# Mutating a minibinder against a Lewinellaceae beta-barrel protein

A phenylalanine sits between an arginine and a glycine on one strand of our target, an outer membrane protein from Lewinellaceae with a beta-barrel domain. The surrounding site mixes strands with loops rich in aspartate.

The target, possibly one domain of the full protein: MKSHSYLLFFSFLCFSNWANGQSAESPAAVESVYGAQIGFFGVWGYTELPLGRSVVARLEAGLDAGYRRSNDMLTGAPVIAAGPRWYYNLDKRAAKEKRIAGNAANFLSLPIAYRPGWFTLSNGDDAYTDKEITLLPTWGIRRNLGKHLNFEVGVGIGYRVRWLDFGVKRFGDVAAWVPLRIGF

The starting 92-residue minibinder: MKQLVRIYLAQSKGKDDDFGDLVDVIDIKVKYKSEEDFRKKLEEIAKKRLKENKELFDDPFYDYANVYIRYKDGYLAAIAINPDGIEYEFVD

Computed backbone of the complex, before any changes:
């Protein structure tokens, strides 16, 4: 309970600070968006819902792609994620007359991702997929690519907990990722 | 007979801790002739993993090195204070 308490507390502090100082910010504001993205390690559907001028709640659902060495197989497993995303230079980009449509700016995010292990898509032998939760603080950039597309690139490091058998044994480790996505 | 197993190498402070720090995860296929042969082979695999990773016993933050082997109907837990002091438990 104590570890869950400080995670919730940290998230609340982030939202509280944003809410408390919001009205003094730039006229530029985030907008509601939805779309789909493809990256090296999965495909995702997503939406971003404004929580303030520079902060959105980002929700994602998709399939993580993985490579299993034991049978040289590409696999896919379900994942859902949610968390705040702060587009911290949106107003500066707007002031420099750069494109910000669709929330095109640099960001910091705190996604919590859950991989429930409901199924694994694979081309053959049995495959194991662990149930897991990750919290991966991420810095990144989101930019327009032509009129209809965008790309994102970022880097994150955080923590991952996996379950062997519905909570009987749990394993934690440091996790990192370098998301690279193209989408709309 | 063959069965895919997943092998977790971890460290913990308590012998019966529900939570460990993960060092490595691998998947392998195990060939066996009977259920008794299968369990014997899993024990041999766990012993080998722990002996190949002796440095885990030198980390002062942890008291135990652990191997868990997940298989279709359960898992094997191997818990060790040192490379030769291994306790095994099958959980179905």
């Amino acid at each position: 309970m104590k570890s869950h308490s400080y995670l919730l507390f940290f998230s609340f502090l982030c939202f509280s600070n944003w809410a408390n100082g919001q009205s003094a910010e730039s006229p530029a504001a985030v907008e509601s968006v939805y779309g789909a993205q493809i990256g090296f390690f999965g495909v995702w559907g997503y939406t971003e819902l404004p929580l303030g001028r520079s902060v959105v709640a980002r929700l994602e659902a998709g399939l993580d792609a993985g490579y299993r060495r034991s049978n040289d197989m590409l696999t896919g497993a379900p994942v859902i994620a949610a968390g705040p995303r702060w587009y911290y230079n949106l107003d500066k980009r707007a002031a420099k007359e750069k494109r910000i449509a669709g929330n095109a700016a640099n960001f910091l995010s705190l996604p919590i991702a859950y991989r429930p292990g409901w199924f694994t898509l694979s081309n053959g032998d049995d495959a194991y997929t662990d149930k897991e939760i990750t919290l991966l603080p991420t810095w990144g950039i989101r930019r327009n690519l032509g009129k209809h597309l965008n790309f994102e690139v970022g880097v994150g490091i955080g923590y991952r907990v996996r379950w062997l058998d519905f909570g009987v044994k749990r394993f934690g480790d440091v996790a990192a990722w370098v998301p690279l996505r193209i989408g709309f | 007979m063959k069965q895919l197993v997943r092998i977790y190498l971890a460290q913990s402070k308590g012998k019966d801790d529900d939570f460990g720090d993960l060092v490595d995860v691998i998947d392998i296929k195990v060939k066996y002739k009977s259920e008794e042969d299968f369990r014997k082979k899993l024990e041999e695999i766990a012993k080998k993993r722990l002996k190949e990773n002796k440095e885990l016993f030198d980390d002062p933050f942890y008291d135990y090195a652990n191997v868990y082997i997940r298989y279709k109907d359960g898992y094997l837990a191997a818990i060790a204070i040192n490379p030769d002091g291994i306790e095994y438990e099958f959980v179905d």

All structures here were modeled, so every effect on binding is a prediction rather than a measurement. Each mutant was built on the running best, and mutations always refer to the binder.

## Asp18Glu and Leu22Tyr

Loop residue Asp18 made a backbone hydrogen bond to the target's Arg170. Leu22, on strand 2, bonded likewise to Gly172 and packed against Arg162, Phe171 and Asp173. In this mutant, the predicted hold on the target was weaker. No reliable pose emerged, leaving the cause unclear.

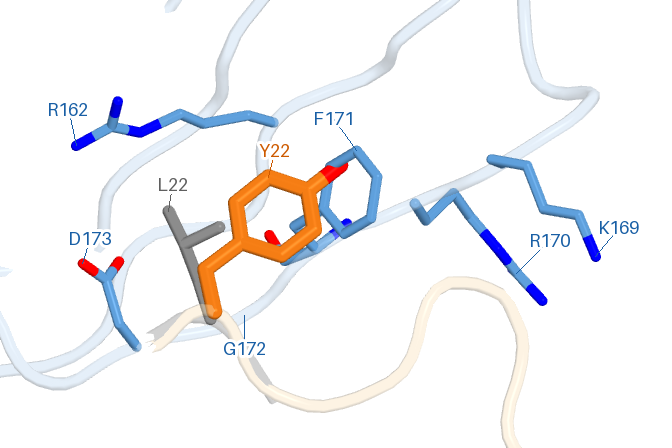
Leu22Tyr overlaid on the earlier pose near Arg162, Phe171 and Asp173, with the old side chain gray, the new orange and the target blue. Each close-up shows one of several predicted models, with close polar atoms joined by dashes; some don't hold up in repeat predictions, and the text doesn't count them.

## Phe19Leu and Lys29Ile

On strand 2, Phe19 lay against the target's Tyr159, Val161, Arg170 and Gly172, while Lys29 formed a salt bridge with Asp125. Together, the mutations were a predicted setback for binding. The binder shifted, bringing Leu19 to Phe166 and Ile29 to Asn71 and Met73. Leucine may be too small to replace the ring.

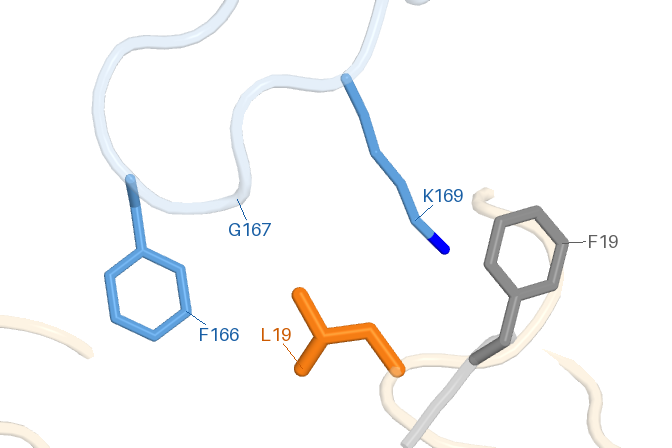
Phe19Leu near the target's Phe166, Gly167 and Lys169, with the old binder overlaid on the new pose.

## Lys29Pro and Lys72Val

Lys29 paired with the target's Asp125, and loop residue Lys72 hydrogen-bonded through its backbone to Tyr128. These mutations were expected to raise affinity, and both were carried forward. Val72 kept the backbone bond, while Pro29 made no lasting contact. The salt bridge was apparently dispensable, but the contacts don't explain the gain.

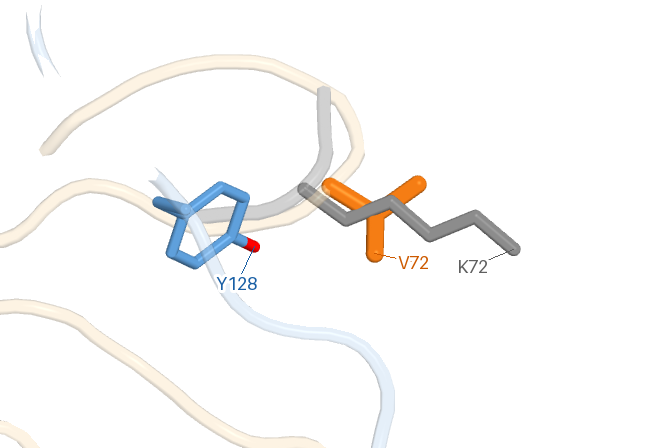
Lys72Val beside the target's Tyr128.

## Leu4His and Arg70Lys

Leu4, on strand 1, touched the target's Ala127 and bonded to Tyr128. Arg70, on strand 3, packed on Tyr128 and Phe166 and formed salt bridges with Asp130 and Asp165. Next to the running best, this mutant was predicted to bind far worse. His4 only grazed the target, and Lys70 kept Asp165 but lost Asp130 and Tyr128. Lysine's compact charged tip may span less than arginine's, though either mutation could be responsible.

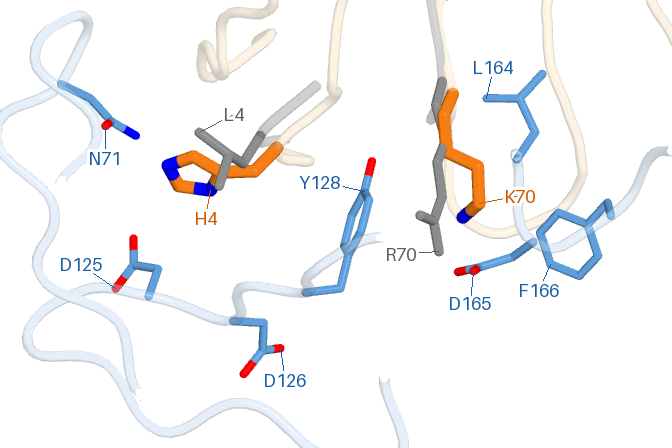
Arg70Lys and Leu4His near the target's Asp125, Tyr128, Asp165 and Phe166.

## Leu4Tyr and Asp21Glu

Leu4 rested on the target's Ala127, while Asp21, on strand 2, merely brushed Tyr159 and Gly172. The modeled grip was much looser than before. Glu21 remained marginal, and Tyr4 moved to Asn71, losing the backbone bond to Tyr128. Rings may fit poorly at position 4, though neither was tested alone.

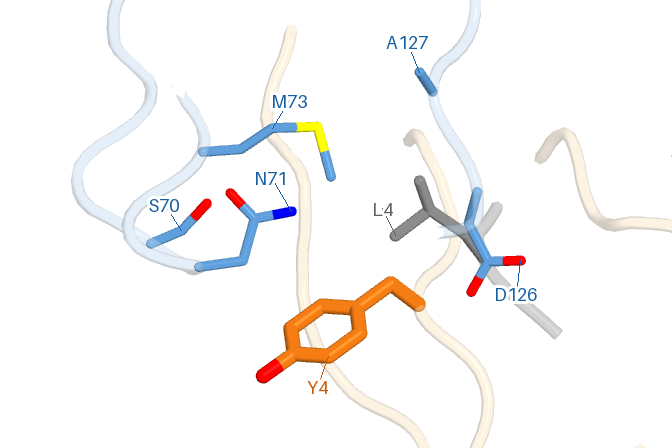
Leu4Tyr near the target's Asn71, Met73 and Ala127.

## Asp17Asn and Ile28Met

Loop residue Asp17 made a backbone hydrogen bond with the target's Lys169, while Ile28, on strand 2, had no regular contact. The mutant's predicted hold was far weaker. Asn17 hardly reached Lys169, and Met28 stayed off the target. Losing negative charge near that lysine may have hurt, or Met28 may have disturbed the binder's fold.

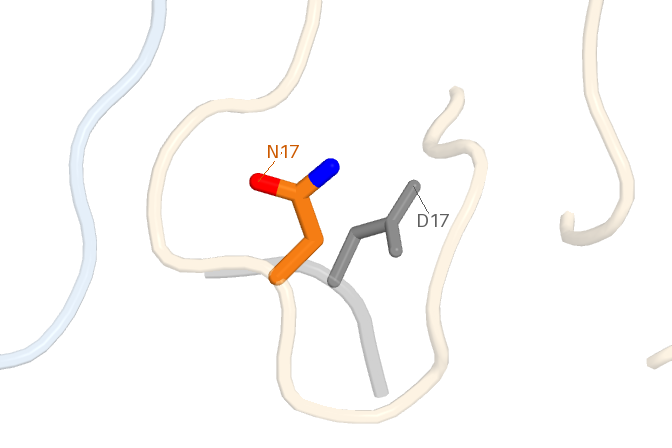
Asp17Asn, with no target residue close enough to draw.

## Leu22Met and Arg70Leu

Leu22 packed on the target's Arg162, Phe171 and Asp173, and Arg70 bridged Asp130 and Asp165. Introduced together, these mutations were a major predicted setback, with no trustworthy pose. Leucine cannot form salt bridges, which suggests a cause, but Met22 may have contributed.

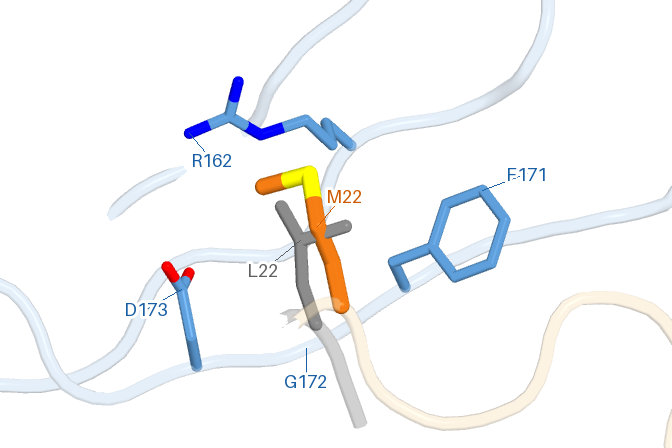
Leu22Met overlaid on the earlier pose near the target's Arg162, Phe171 and Asp173.

## Gly20Met and Val72Lys

Gly20, on strand 2, made backbone hydrogen bonds with the target's Arg170 and Gly172, and Val72 bonded to Tyr128. The pair was expected to raise affinity and became the running best. Those bonds all survived, and Met20 added packing against Lys169 and Phe171. That plausibly helped, although the simultaneous return to Lys72 prevents assigning credit.

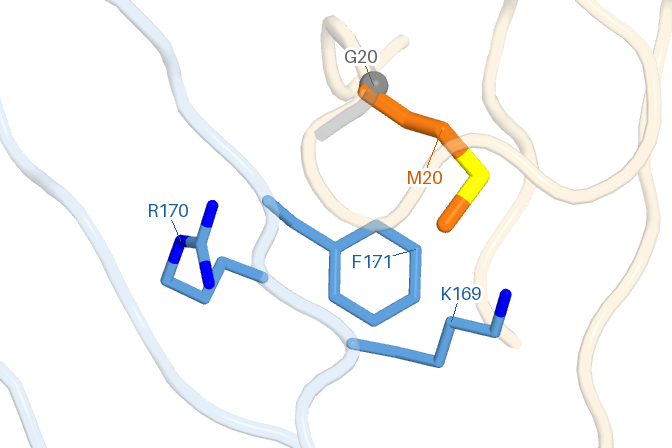
Gly20Met beside the target's Lys169, Arg170 and Phe171.

## Leu22Ala

Leu22 lay against the target's Arg162, Phe171 and Asp173. Compared with the running best, the alanine mutant was predicted to bind worse. Its backbone still bonded to Gly172, but the packing vanished, suggesting that leucine's side chain mattered in its own right.

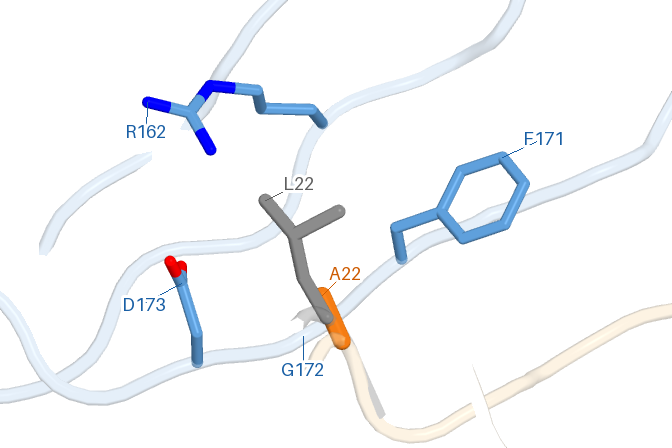
Leu22Ala near the target's Arg162, Phe171, Gly172 and Asp173.

## Met20Ala

Met20 covered the target's Lys169 and Phe171. With alanine there, the computed grip was looser. Ala20 retained the backbone bonds and touched Phe171 but no longer packed on Lys169, which also lost its salt bridge with the binder's Asp18. Methionine's reach probably lets it lie along the lysine's greasy stem.

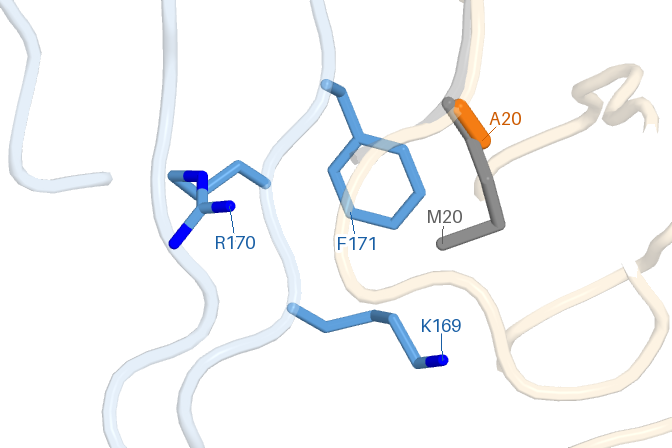
Met20Ala beside the target's Lys169, Arg170 and Phe171.

## Ala10Thr and Phe19Glu

Ala10, on strand 1, touched the target's Phe171, and Phe19 spread across Tyr159, Val161, Arg170 and Gly172. This mutant's predicted hold was much weaker. Thr10 still met Phe171, while Glu19 formed a salt bridge with Arg170 but abandoned the rest. A charge pair seems a poor trade for aromatic packing, though Thr10 may share the blame.

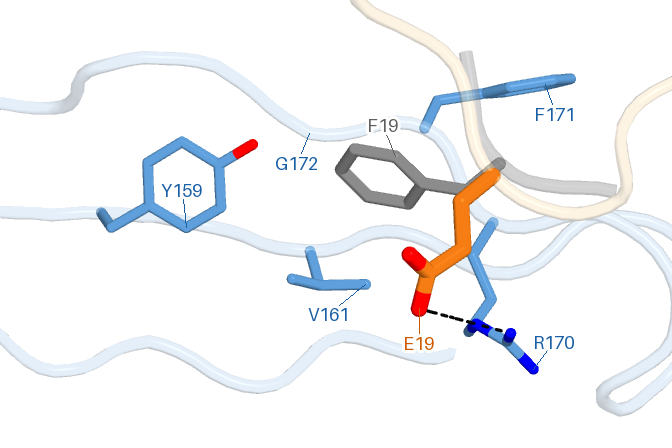
Phe19Glu near the target's Tyr159, Val161 and Arg170.

## Tyr8Phe and Tyr68His

Tyr8, on strand 1, hydrogen-bonded to the target's Asp130. Both it and Tyr68, on strand 3, packed on Leu164 and Phe171. The pair was predicted to be roughly neutral for binding and was not kept. Phe8 lost the hydrogen bond and His68 lost a contact with Lys169, but both rings still covered Leu164 and Phe171, perhaps their main job.

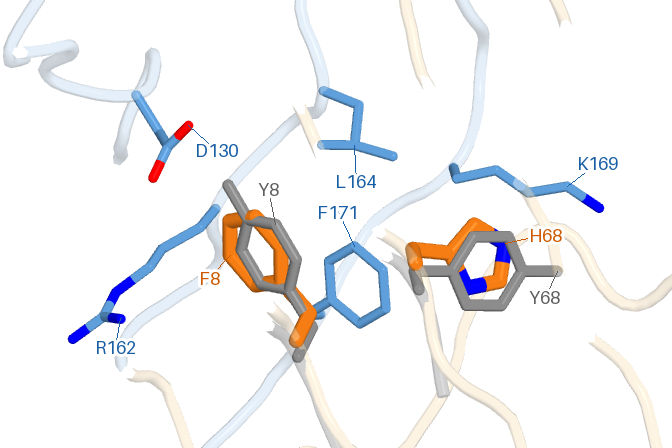
Tyr8Phe and Tyr68His around the target's Asp130, Leu164, Lys169 and Phe171.

## Asp73Tyr

The binder's Asp73 sat in a loop, just skimming the target's Phe166. Tyrosine there was expected to raise affinity and was carried forward. It too only skimmed Phe166, so the contacts offer no explanation. Removing negative charge near an aspartate-rich site is one possibility.

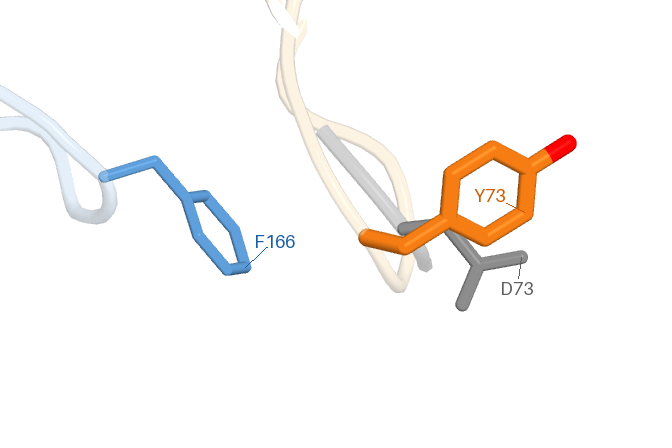
Asp73Tyr beside the target's Phe166.

## Met20Trp

Met20 packed on the target's Lys169 and Phe171. Next to the running best, the tryptophan mutant was predicted to bind worse. Trp20 kept the same partners, but the binder's Asp16 lost its hydrogen bond to Lys169, and Arg70 its salt bridge to Asp165. The bulky ring may have displaced that part of the target.

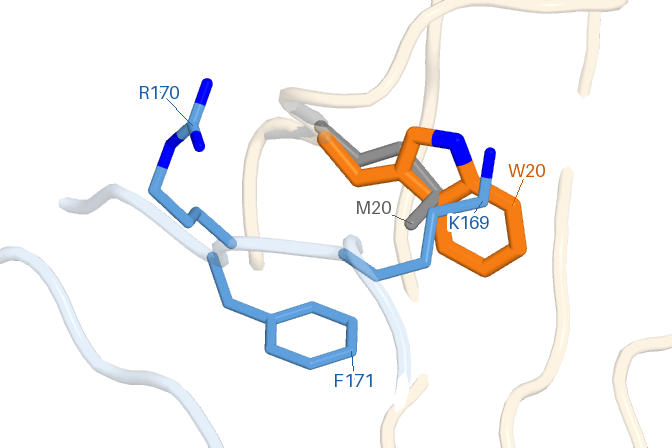
Met20Trp beside the target's Lys169, Arg170 and Phe171.

## Arg6Asp

Arg6, on strand 1, packed on the target's Tyr128 and formed a salt bridge with Asp130, despite lying near the positive Arg68 and Arg162. The mutant's predicted grip was far looser, and no dependable pose was found. Aspartate would probably repel Asp130 and be too short to cover Tyr128.

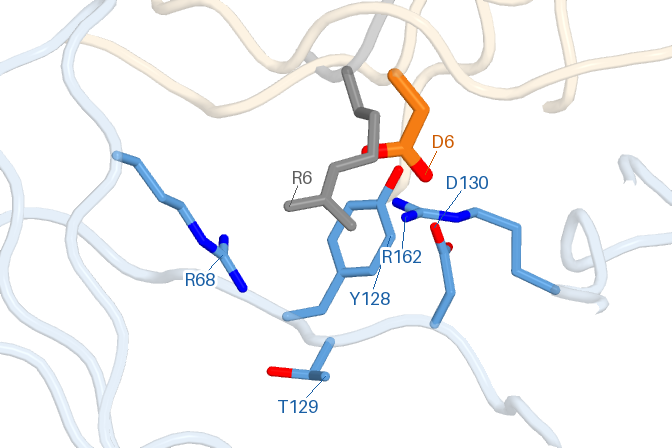
Arg6Asp overlaid on the earlier pose near the target's Arg68, Tyr128, Asp130 and Arg162.

## Asp17Glu and Leu22Gly

Asp17 bonded to the target's Lys169, and Leu22 packed on Arg162, Phe171 and Asp173. In this mutant, the modeled hold was weaker. Glu17 preserved its bond, while Gly22 kept only the backbone link to Gly172. As with alanine, lost packing is the likely cause.

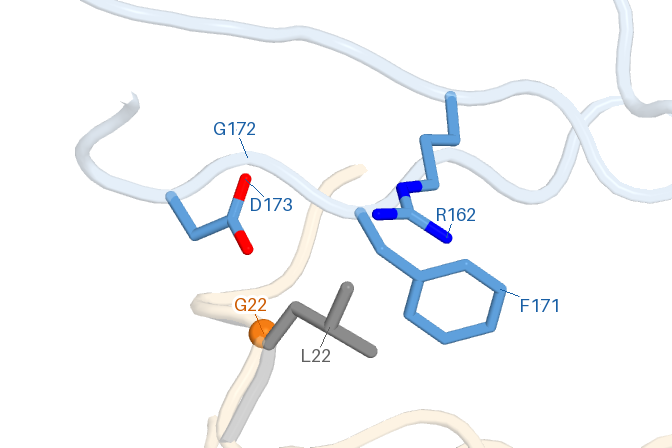
Leu22Gly near the target's Arg162, Phe171, Gly172 and Asp173.

## What the target wants

The best design carried Gly20Met, Lys29Pro and Asp73Tyr: MKQLVRIYLAQSKGKDDDFMDLVDVIDIPVKYKSEEDFRKKLEEIAKKRLKENKELFDDPFYDYANVYIRYKYGYLAAIAINPDGIEYEFVD

It was predicted to bind far better than the start, with a confidently modeled interface.

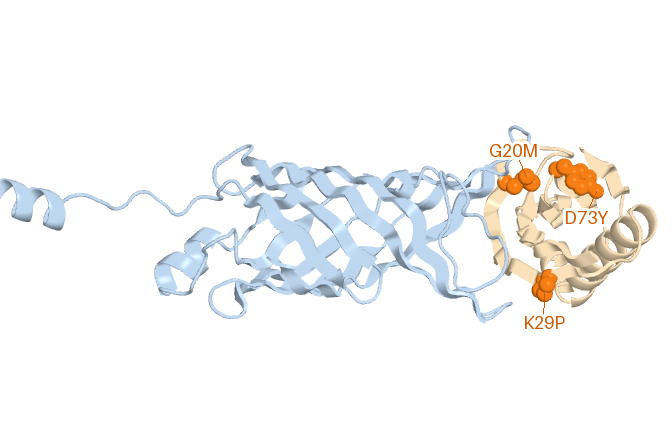
The final complex, with the target pale blue, the binder pale orange and side chains differing from the start as orange spheres.

The predictions favor a binder whose backbone, at positions 18, 20 and 22, pairs with the target's Arg170 and Gly172. Along that stretch, they prefer phenylalanine at 19 over Tyr159 and Val161, flexible methionine at 20, and leucine at 22. Rings at binder positions 8 and 68 complete the cover over the target's Phe171.

Around this core, the models favor arginine at 6 facing the target's Asp130 and, less certainly, arginine at 70 near Asp165, leucine at 4 and an acidic residue at 17. Tyrosine beat aspartate at 73 for unclear reasons, and the salt bridge from 29 appeared optional.

They argue against negative charge at 6, shrinking 22, and either alanine or tryptophan at 20. Paired mutations also caution against rings at 4 and against giving up the ring at 19.